# Editing a minibinder against a CopG family transcriptional regulator

The target is a CopG family transcriptional regulator. The site of interest spans two of its helices and the short loop between them, where hydrophobic side chains are interspersed with charged ones.

Target sequence: MSEPTGKYSITMPRDIAEAAKARSGPSGLSAYVAAAVARQIERDNLNEIIQVAEAEHGPVSDEEIQSARDQLHRARSQQQTQGGANAA

The starting minibinder, 69 residues long: QSHLSKKQMRKLLKLLKIFVEAYHEGGPEALAEVVAEAEKDEDFKEVIDFVAAIVLHFPESYAKKLASQ

Folding the sequences together gives this model.
């Protein structure tokens, strides 16, 4: 079964609409907008889950997030910080 | 060990936030890259299955990417 579609009327700031049209090309503004809205809905759902989890288990700070990112990058490069004394 | 410890739960939250930020900034392709990185790290690897279970409530494309490896 193909996915159903519907027609909806919306208004947008003119400069945003024209930029979206330019990026869409002849294949269409509707597909471009639908993809963008789908991504936003997914972000909203993920953020809601994070908010509920942090309310129960405590917030994760931006510093903790950056430390986790650094750990993932070190695993990729195989740089081992043996002994842990090389910082400062 | 029979359920997530506080340390495991914080690790899960860190991964979830990293995945959401990657998706926000670069879409499914950026998400796939950080998932691949997390699967290589022995610490984060242990909680990836829990993150995948959370993501299964999102569009199928997310769940398929996390479950494909």
């Amino acid at each position: 079964m193909s996915e159903p579609t519907g027609k909806y009327s919306i208004t947008m700031p003119r400069d945003i609409a024209e930029a979206a049209k330019a990026r869409s090309g002849p294949s269409g503004l509707s597909a471009y907008v639908a993809a963008a809205v789908a991504r936003q809905i997914e972000r909203d759902n993920l953020n809601e889950i994070i908010q509920v989890a942090e309310a129960e288990h405590g917030p994760v700070s931006d510093e903790e997030i950056q430390s986790a990112r650094d750990q993932l990058h070190r695993a990729r490069s195989q740089q081992q910080t043996q002994g842990g004394a090389n910082a400062a | 060990q029979s359920h997530l410890s506080k340390k495991q739960m914080r690790k899960l939250l860190k991964l979830l936030k990293i995945f959401v930020e990657a998706y926000h900034e670069g879409g499914p392709e950026a998400l796939a890259e950080v998932v691949a990185e997390a699967e290589k790290d022995e610490d984060f690897k242990e909680v990836i299955d829990f993150v995948a279970a959370i993501v299964l409530h999102f569009p199928e494309s997310y769940a398929k990417k996390l479950a494909s490896q």

All structures and outcomes here are computed rather than measured, so real binding may differ. Each round edits the parent sequence, meaning the best design so far, and is compared with it. Target residues are always identified as such, and all others belong to the binder.

## Round 1: leucine in place of Lys11, glutamate in place of Gly26, lysine in place of Ala67

Together, these edits are predicted to stabilize the complex. The starting design cannot be placed reliably on the target, whereas this variant can. Yet neither Leu11 and Glu26 in helix 1 nor Lys67 in helix 3 holds a steady target contact at this stage. The contacts do not explain the gain, and no single edit can take the credit. All three carry forward.

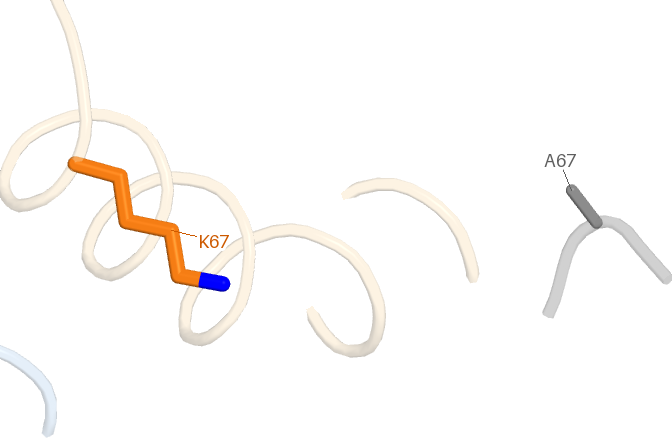
Lysine (new, orange) in place of Ala67 (old, gray), with the old binder overlaid on the new pose and no target residue (blue in other close-ups) near enough to draw. In every panel, a dashed line is a polar contact in that particular model; the text counts only contacts that most of the models share.

## Round 2: tyrosine in place of Leu66

The Tyr66 variant is about the same as the parent sequence in predicted binding. Neither side chain engages the target steadily from this helix 3 position, which probably explains the indifference. Elsewhere, Tyr23 gains a hydrogen bond to target Glu42, without evident benefit. Leu66 stays.

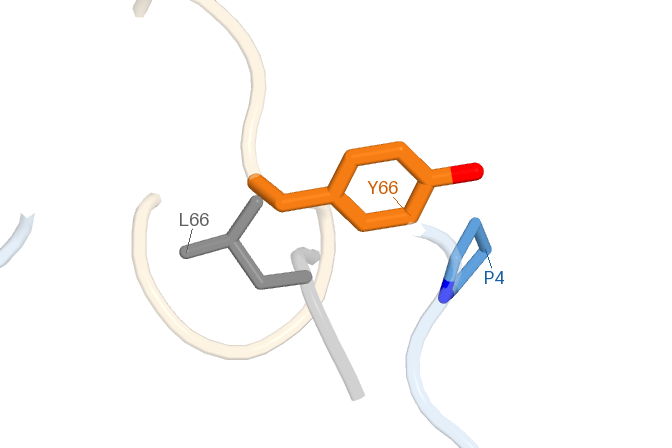
Tyrosine in place of Leu66 near target Pro4, with the old binder overlaid on the new pose.

## Round 3: tyrosine in place of Arg10

With tyrosine here, predicted binding weakens sharply. Arg10, in helix 1, hydrogen-bonds to the backbone of target His57, Gly58 and Pro59 and forms a salt bridge with target Glu64. The variant has no dependable binding mode. Arginine offers a positive charge and several hydrogen-bond donors, well suited to the exposed carbonyls where a helix ends, and tyrosine's neutral hydroxyl probably cannot stand in for them. Arg10 stays.

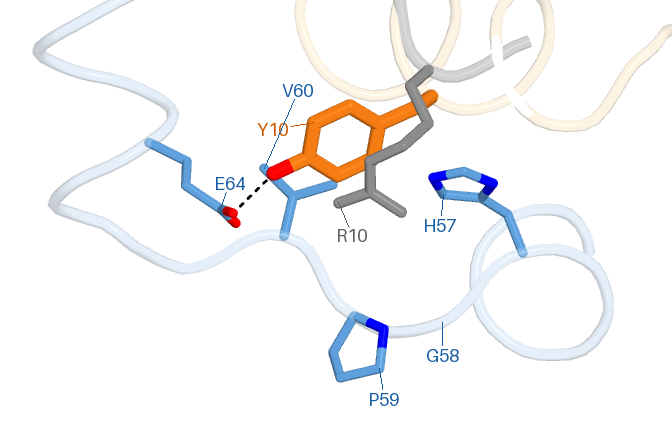
Tyrosine in place of Arg10, with target His57, Gly58, Pro59, Val60 and Glu64.

## Round 4: tyrosine in place of Met9

Put simply, tyrosine here is expected to make the binder stick less tightly. Both side chains rest against target His57 from helix 1. Lys14 gains contact with target Ile65, while Phe58 loses target Asn45. Flexible methionine may fit against the histidine more easily than a rigid ring does, although the contacts give no clear answer. Met9 is kept.

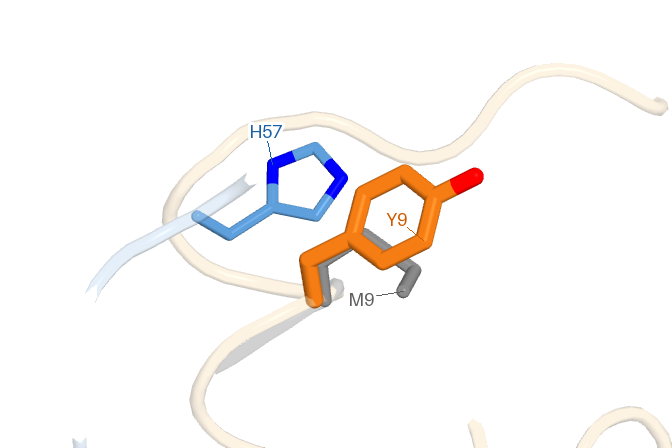
Tyrosine in place of Met9, beside target His57.

## Round 5: alanine in place of Lys40, leucine in place of Ala63

Against the parent sequence, this variant ranks higher for predicted binding. In helix 2, Lys40 touches and hydrogen-bonds to target Gln79. Alanine gives up that bond but sits against both target Ala75 and Gln79. Neighbouring Asp41 also reaches target Ala75, while Asp43 loses its hydrogen bond to target Gln71.

A small, helix-friendly residue may let the surfaces fit more snugly. However, Leu63 in helix 3 could contribute indirectly, even though, like the alanine before it, it has no steady target contact. Both edits carry forward.

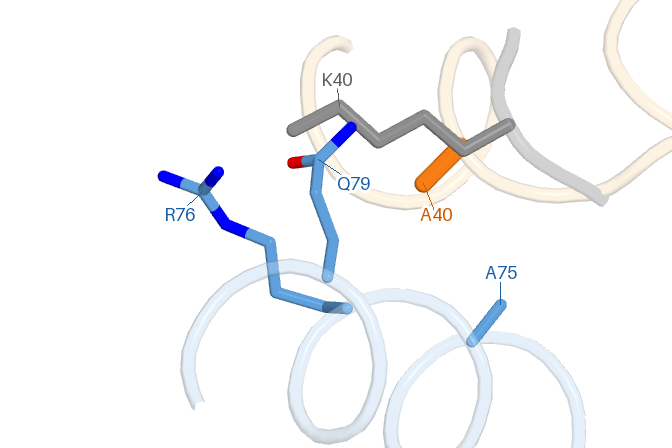
Alanine in place of Lys40, with target Ala75, Arg76 and Gln79.

## Round 6: leucine in place of Lys17, glutamate in place of Ala40, methionine in place of Val55

The computed outcome is a greatly destabilized complex, with no reliable placement of the binder. In the parent sequence, Lys17 in helix 1 lays its hydrocarbon stem against target Ile50 and Ile65, forms a salt bridge with target Glu54 and hydrogen-bonds to the backbone of target Val60. Leucine could mimic only the stem.

Glu40 might also crowd target Ala75 and Gln79, and Met55 lengthens a helix 3 residue that only grazes target Leu46. Any of these could contribute, and none is kept.

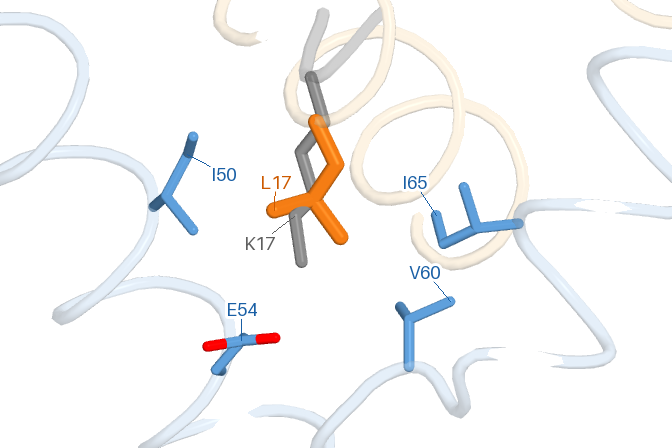
Leucine in place of Lys17, with target Ile50, Glu54, Val60 and Ile65.

## Round 7: methionine in place of Phe44

The Met44 variant is predicted to be a weaker binder than the parent sequence. From helix 3, both residues meet target Ala68, Gln71 and Leu72, so the likely difference is fit: a broad, rigid ring may cover this patch better than a flexible chain. Ile18 gains target Leu72 and Leu63 gains target Glu48 and Ile49, while Phe58 loses target Asn45. Phe44 stays.

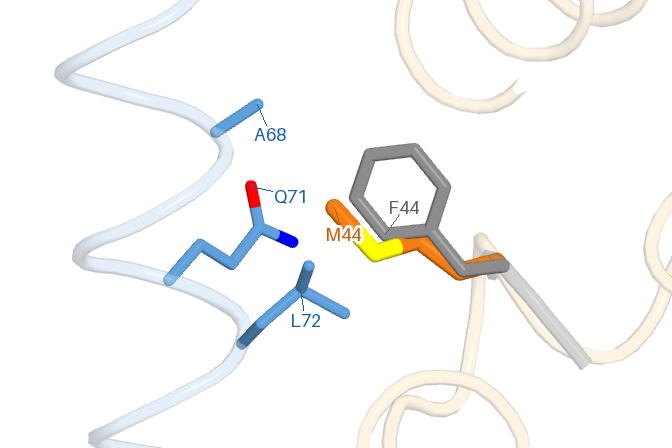
Methionine in place of Phe44, with target Ala68, Gln71 and Leu72.

## Round 8: lysine in place of Ile18, glycine in place of Ala40

With this pair, modelled binding falls steeply, and the binder's position becomes uncertain. Ile18 in helix 1 nestles against target Ile65, Ala68 and Arg69, so lysine would bring a positive charge into a greasy patch beside an arginine. Glycine removes the methyl group facing target Ala75 and Gln79 and tends to loosen helices. Either could be responsible, and both are discarded.

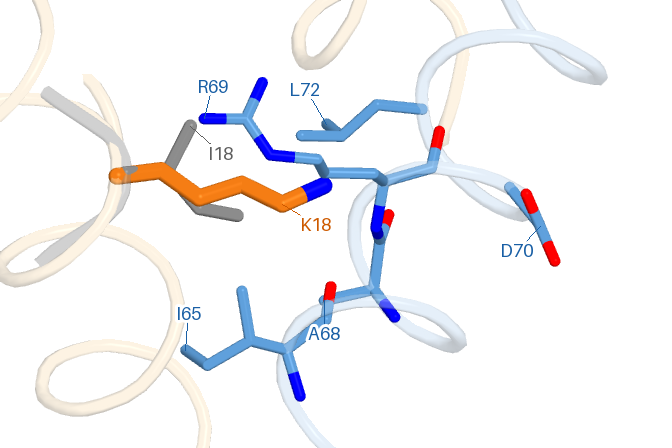
Lysine in place of Ile18, with the variant overlaid on the earlier pose beside target Ile65, Ala68, Arg69, Asp70 and Leu72.

## Round 9: phenylalanine in place of His24

In short, phenylalanine here is predicted to make the binder stick more tightly. His24, late in helix 1, touches only target Arg43. Phe24 spreads across target Arg39, Glu42, Arg43 and Leu46 and adds a hydrogen bond from its backbone to target Arg43.

The larger, nonpolar ring plausibly suits a surface built from a leucine and the hydrocarbon stems of charged residues. Phe58 loses target Asn45 here too, so that loss need not signal a poorer design. Phe24 joins the parent sequence.

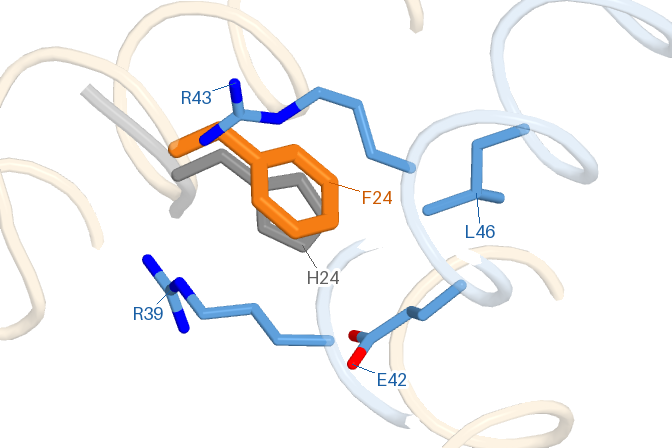
Phenylalanine in place of His24, with target Arg39, Glu42, Arg43 and Leu46.

## Round 10: histidine in place of Lys17, serine in place of Ala36, glutamate in place of Ala38

Compared with the parent sequence, this variant ranks far lower for predicted binding and finds no convincing fit. Histidine is shorter than lysine and mostly neutral, so it probably cannot link target Glu54 and the target Val60 backbone. In helix 2, Ala36 lies against target Arg76 and Ala38 brushes target Leu72, and both become more polar. These effects cannot be separated, and the parent sequence stands.

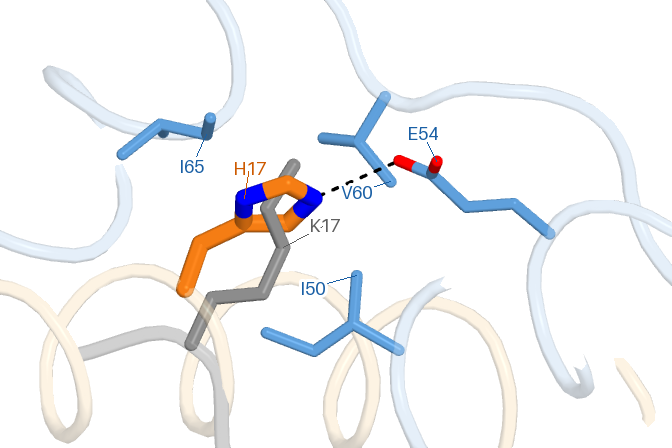
Histidine in place of Lys17, with target Ile50, Glu54, Val60 and Ile65.

## Round 11: proline in place of Phe24

Proline here is predicted to destabilize the complex. It still touches target Arg43 but loses the hydrogen bond, along with the ring's contacts to target Arg39, Glu42 and Leu46. Glu25 also loses its salt bridge to target Arg43, and packing shifts along helix 1. Reduced coverage is a likely cause, perhaps compounded by proline distorting the helix. Phe24 stays.

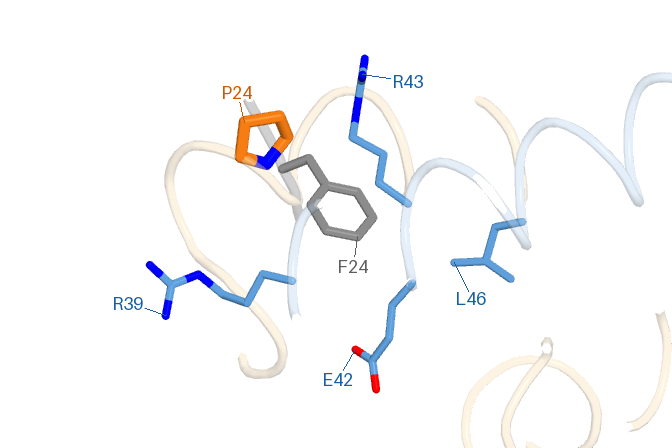
Proline in place of Phe24, with target Arg39, Glu42, Arg43 and Leu46.

## Round 12: asparagine in place of Ile18, arginine in place of Tyr23, methionine in place of Glu33

This variant is expected to be a far weaker binder than the parent sequence, and it cannot be positioned with confidence. Asparagine puts a polar amide where Ile18 meets target Ile65, Ala68 and Arg69. Tyr23 in helix 1 leans on target Glu42 and hydrogen-bonds through its backbone to target Arg39, which an incoming arginine might repel. Methionine in helix 2 cannot make Glu33's salt bridge with target Arg76. Each is a plausible liability, and none carries forward.

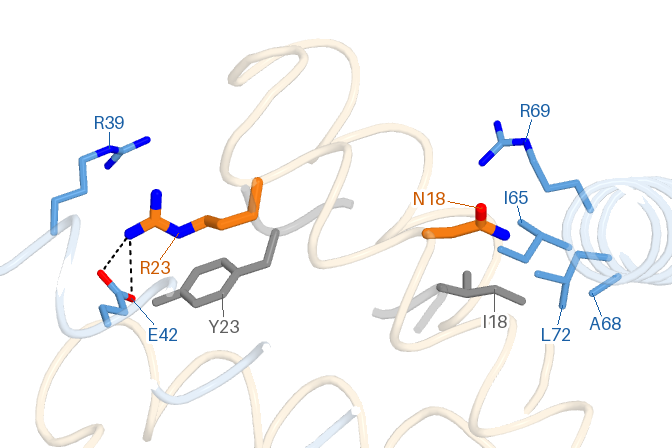
Asparagine in place of Ile18 and arginine in place of Tyr23, with target Arg39, Glu42, Ile65, Ala68, Arg69 and Leu72.

## Round 13: aspartate in place of Glu25, asparagine in place of Leu66

With these edits, predicted binding holds roughly steady. Aspartate preserves the salt bridge from helix 1 to target Arg43, suggesting that charge matters more than length here. Position 66 again has no lasting target contact. The parent sequence is unchanged.

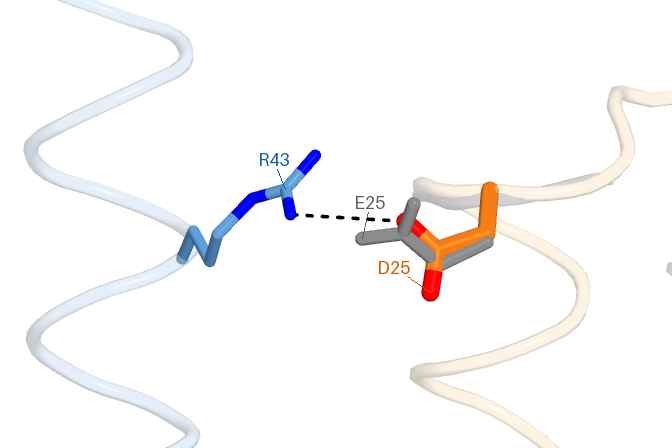
Aspartate in place of Glu25, beside target Arg43.

## Round 14: tryptophan in place of Leu13, methionine in place of Val20, asparagine in place of Gln69

Put simply, this set is predicted to loosen the binder's hold. In helix 1, Leu13 fits against target Ala53, Glu54 and Val60, whereas tryptophan meets target Ile49 and Ala53. Met20 keeps valine's contacts with target Leu46 and Ile50 and adds target Asn47. The binder's last residue has no steady contact in either form.

Despite some gains elsewhere, Met9 loses target His57, Lys17 loses its packing against target Glu54, and Glu25 loses its salt bridge. The added bulk may unseat helix 1. None of these edits is kept.

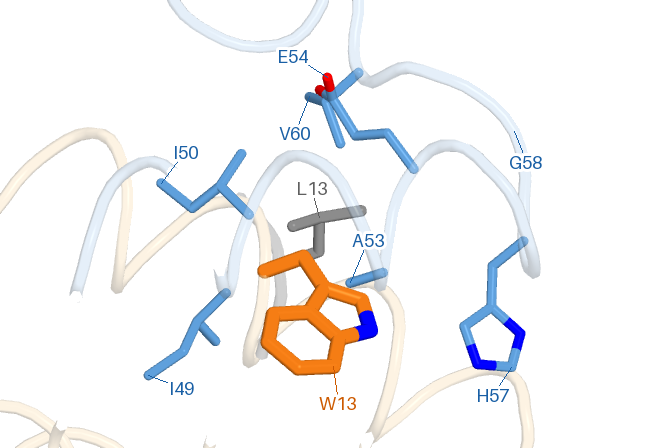
Tryptophan in place of Leu13, with target residues including Ile49, Ala53, Glu54, His57 and Val60.

## Round 15: valine in place of Glu37, tryptophan in place of Phe58

Set beside the parent sequence, this variant ranks lower for computed binding. Valine in helix 2 touches target Leu72 and Arg76 just as glutamate does, and Trp58 in helix 3 reaches target Leu46, where Phe58 has no steady contact. Meanwhile Lys17, Ile18 and Val20 lose packing against target Glu54, Ile65 and Ile50, respectively. The new contact may come at helix 1's expense, or removing a negative charge near target Arg76 may hurt. Both edits are dropped.

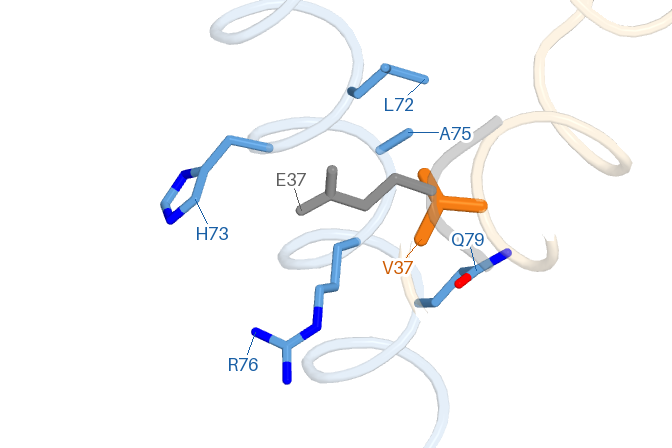
Valine in place of Glu37, with target Leu72, His73, Ala75, Arg76 and Gln79.

## Round 16: serine in place of Lys14, serine in place of Val55, tyrosine in place of Pro59

The modelled outcome is a less stable complex. Lys14 in helix 1 lies along target Val60 and Ala68, a surface that serine only skims. In helix 3, Ser55 gives up valine's contact with target Leu46, and Tyr59 loses proline's faint touch on target Glu42.

Leu15 gains target Leu72, but Leu13 loses target Glu54, Lys17 loses its bond to the target Val60 backbone, and Glu26 loses the salt bridge it now makes with target Arg69. Lost nonpolar packing is a reasonable explanation, though no edit is isolated. The parent sequence stands.

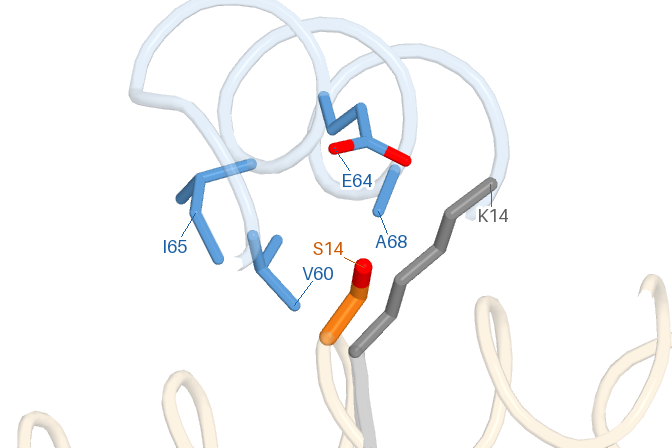
Serine in place of Lys14, with target Val60, Glu64, Ile65 and Ala68.

## Round 17: tyrosine in place of Lys17, alanine in place of Asp41, proline in place of Phe44

This variant is predicted to bind far more weakly than the parent sequence, with no trustworthy arrangement on the target. Tyrosine lacks the charge that pairs Lys17 with target Glu54. Asp41, in a loop, touches target Gln71 and Ala75 and hydrogen-bonds to the former, which alanine's side chain cannot do. Proline removes the ring covering target Ala68, Gln71 and Leu72. All three may contribute, and none is kept.

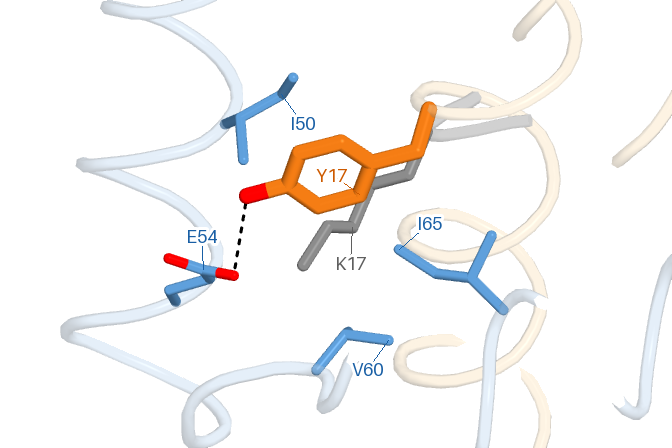
Tyrosine in place of Lys17, with target Ile50, Glu54, Val60 and Ile65.

## The resulting design

The best design comes from round 9 and ranks far above the start in predicted binding, with a confidently modelled interface. It carries Leu11, Glu26 and Lys67 from round 1, Ala40 and Leu63 from round 5, and Phe24.

Final sequence: QSHLSKKQMRLLLKLLKIFVEAYFEEGPEALAEVVAEAEADEDFKEVIDFVAAIVLHFPESYLKKLKSQ

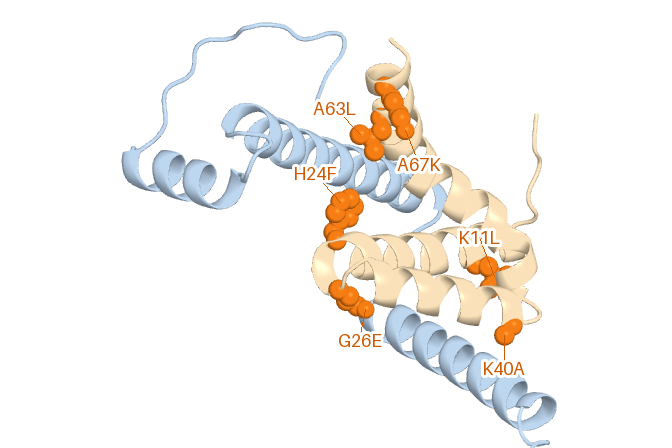
The whole final complex, with the target pale blue, the binder pale orange and side chains that differ from the start as orange spheres.

## What this target wants from a binder

The predictions favor an interface carried mainly by helix 1, with positive charges reaching toward the target's loop. Arg10 and Lys17 each combine backbone hydrogen bonding with a salt bridge, to target Glu64 and Glu54 respectively. Every variant lacking either fares far worse, though only Arg10 is tested alone.

They also favor moderately sized hydrophobic residues at positions 9, 13, 18, 20 and 55, and the long stem of Lys14. Single edits support phenylalanine at position 24, against target Arg43 and Leu46, and at position 44, against target Ala68 and Leu72. Alanine appears to suit position 40, although it is never tested alone. Glu21 and Glu26 pair with target Arg69, Glu33 with target Arg76, and either acidic residue at position 25 with target Arg43.

The predictions argue against removing the charges at positions 10 and 17, putting polar residues at 18, large aromatics at 9 or 13, or proline where a ring covers the target. Position 66 tolerates both replacements tried, and a new contact elsewhere seems a poor trade if helix 1 loses its fit.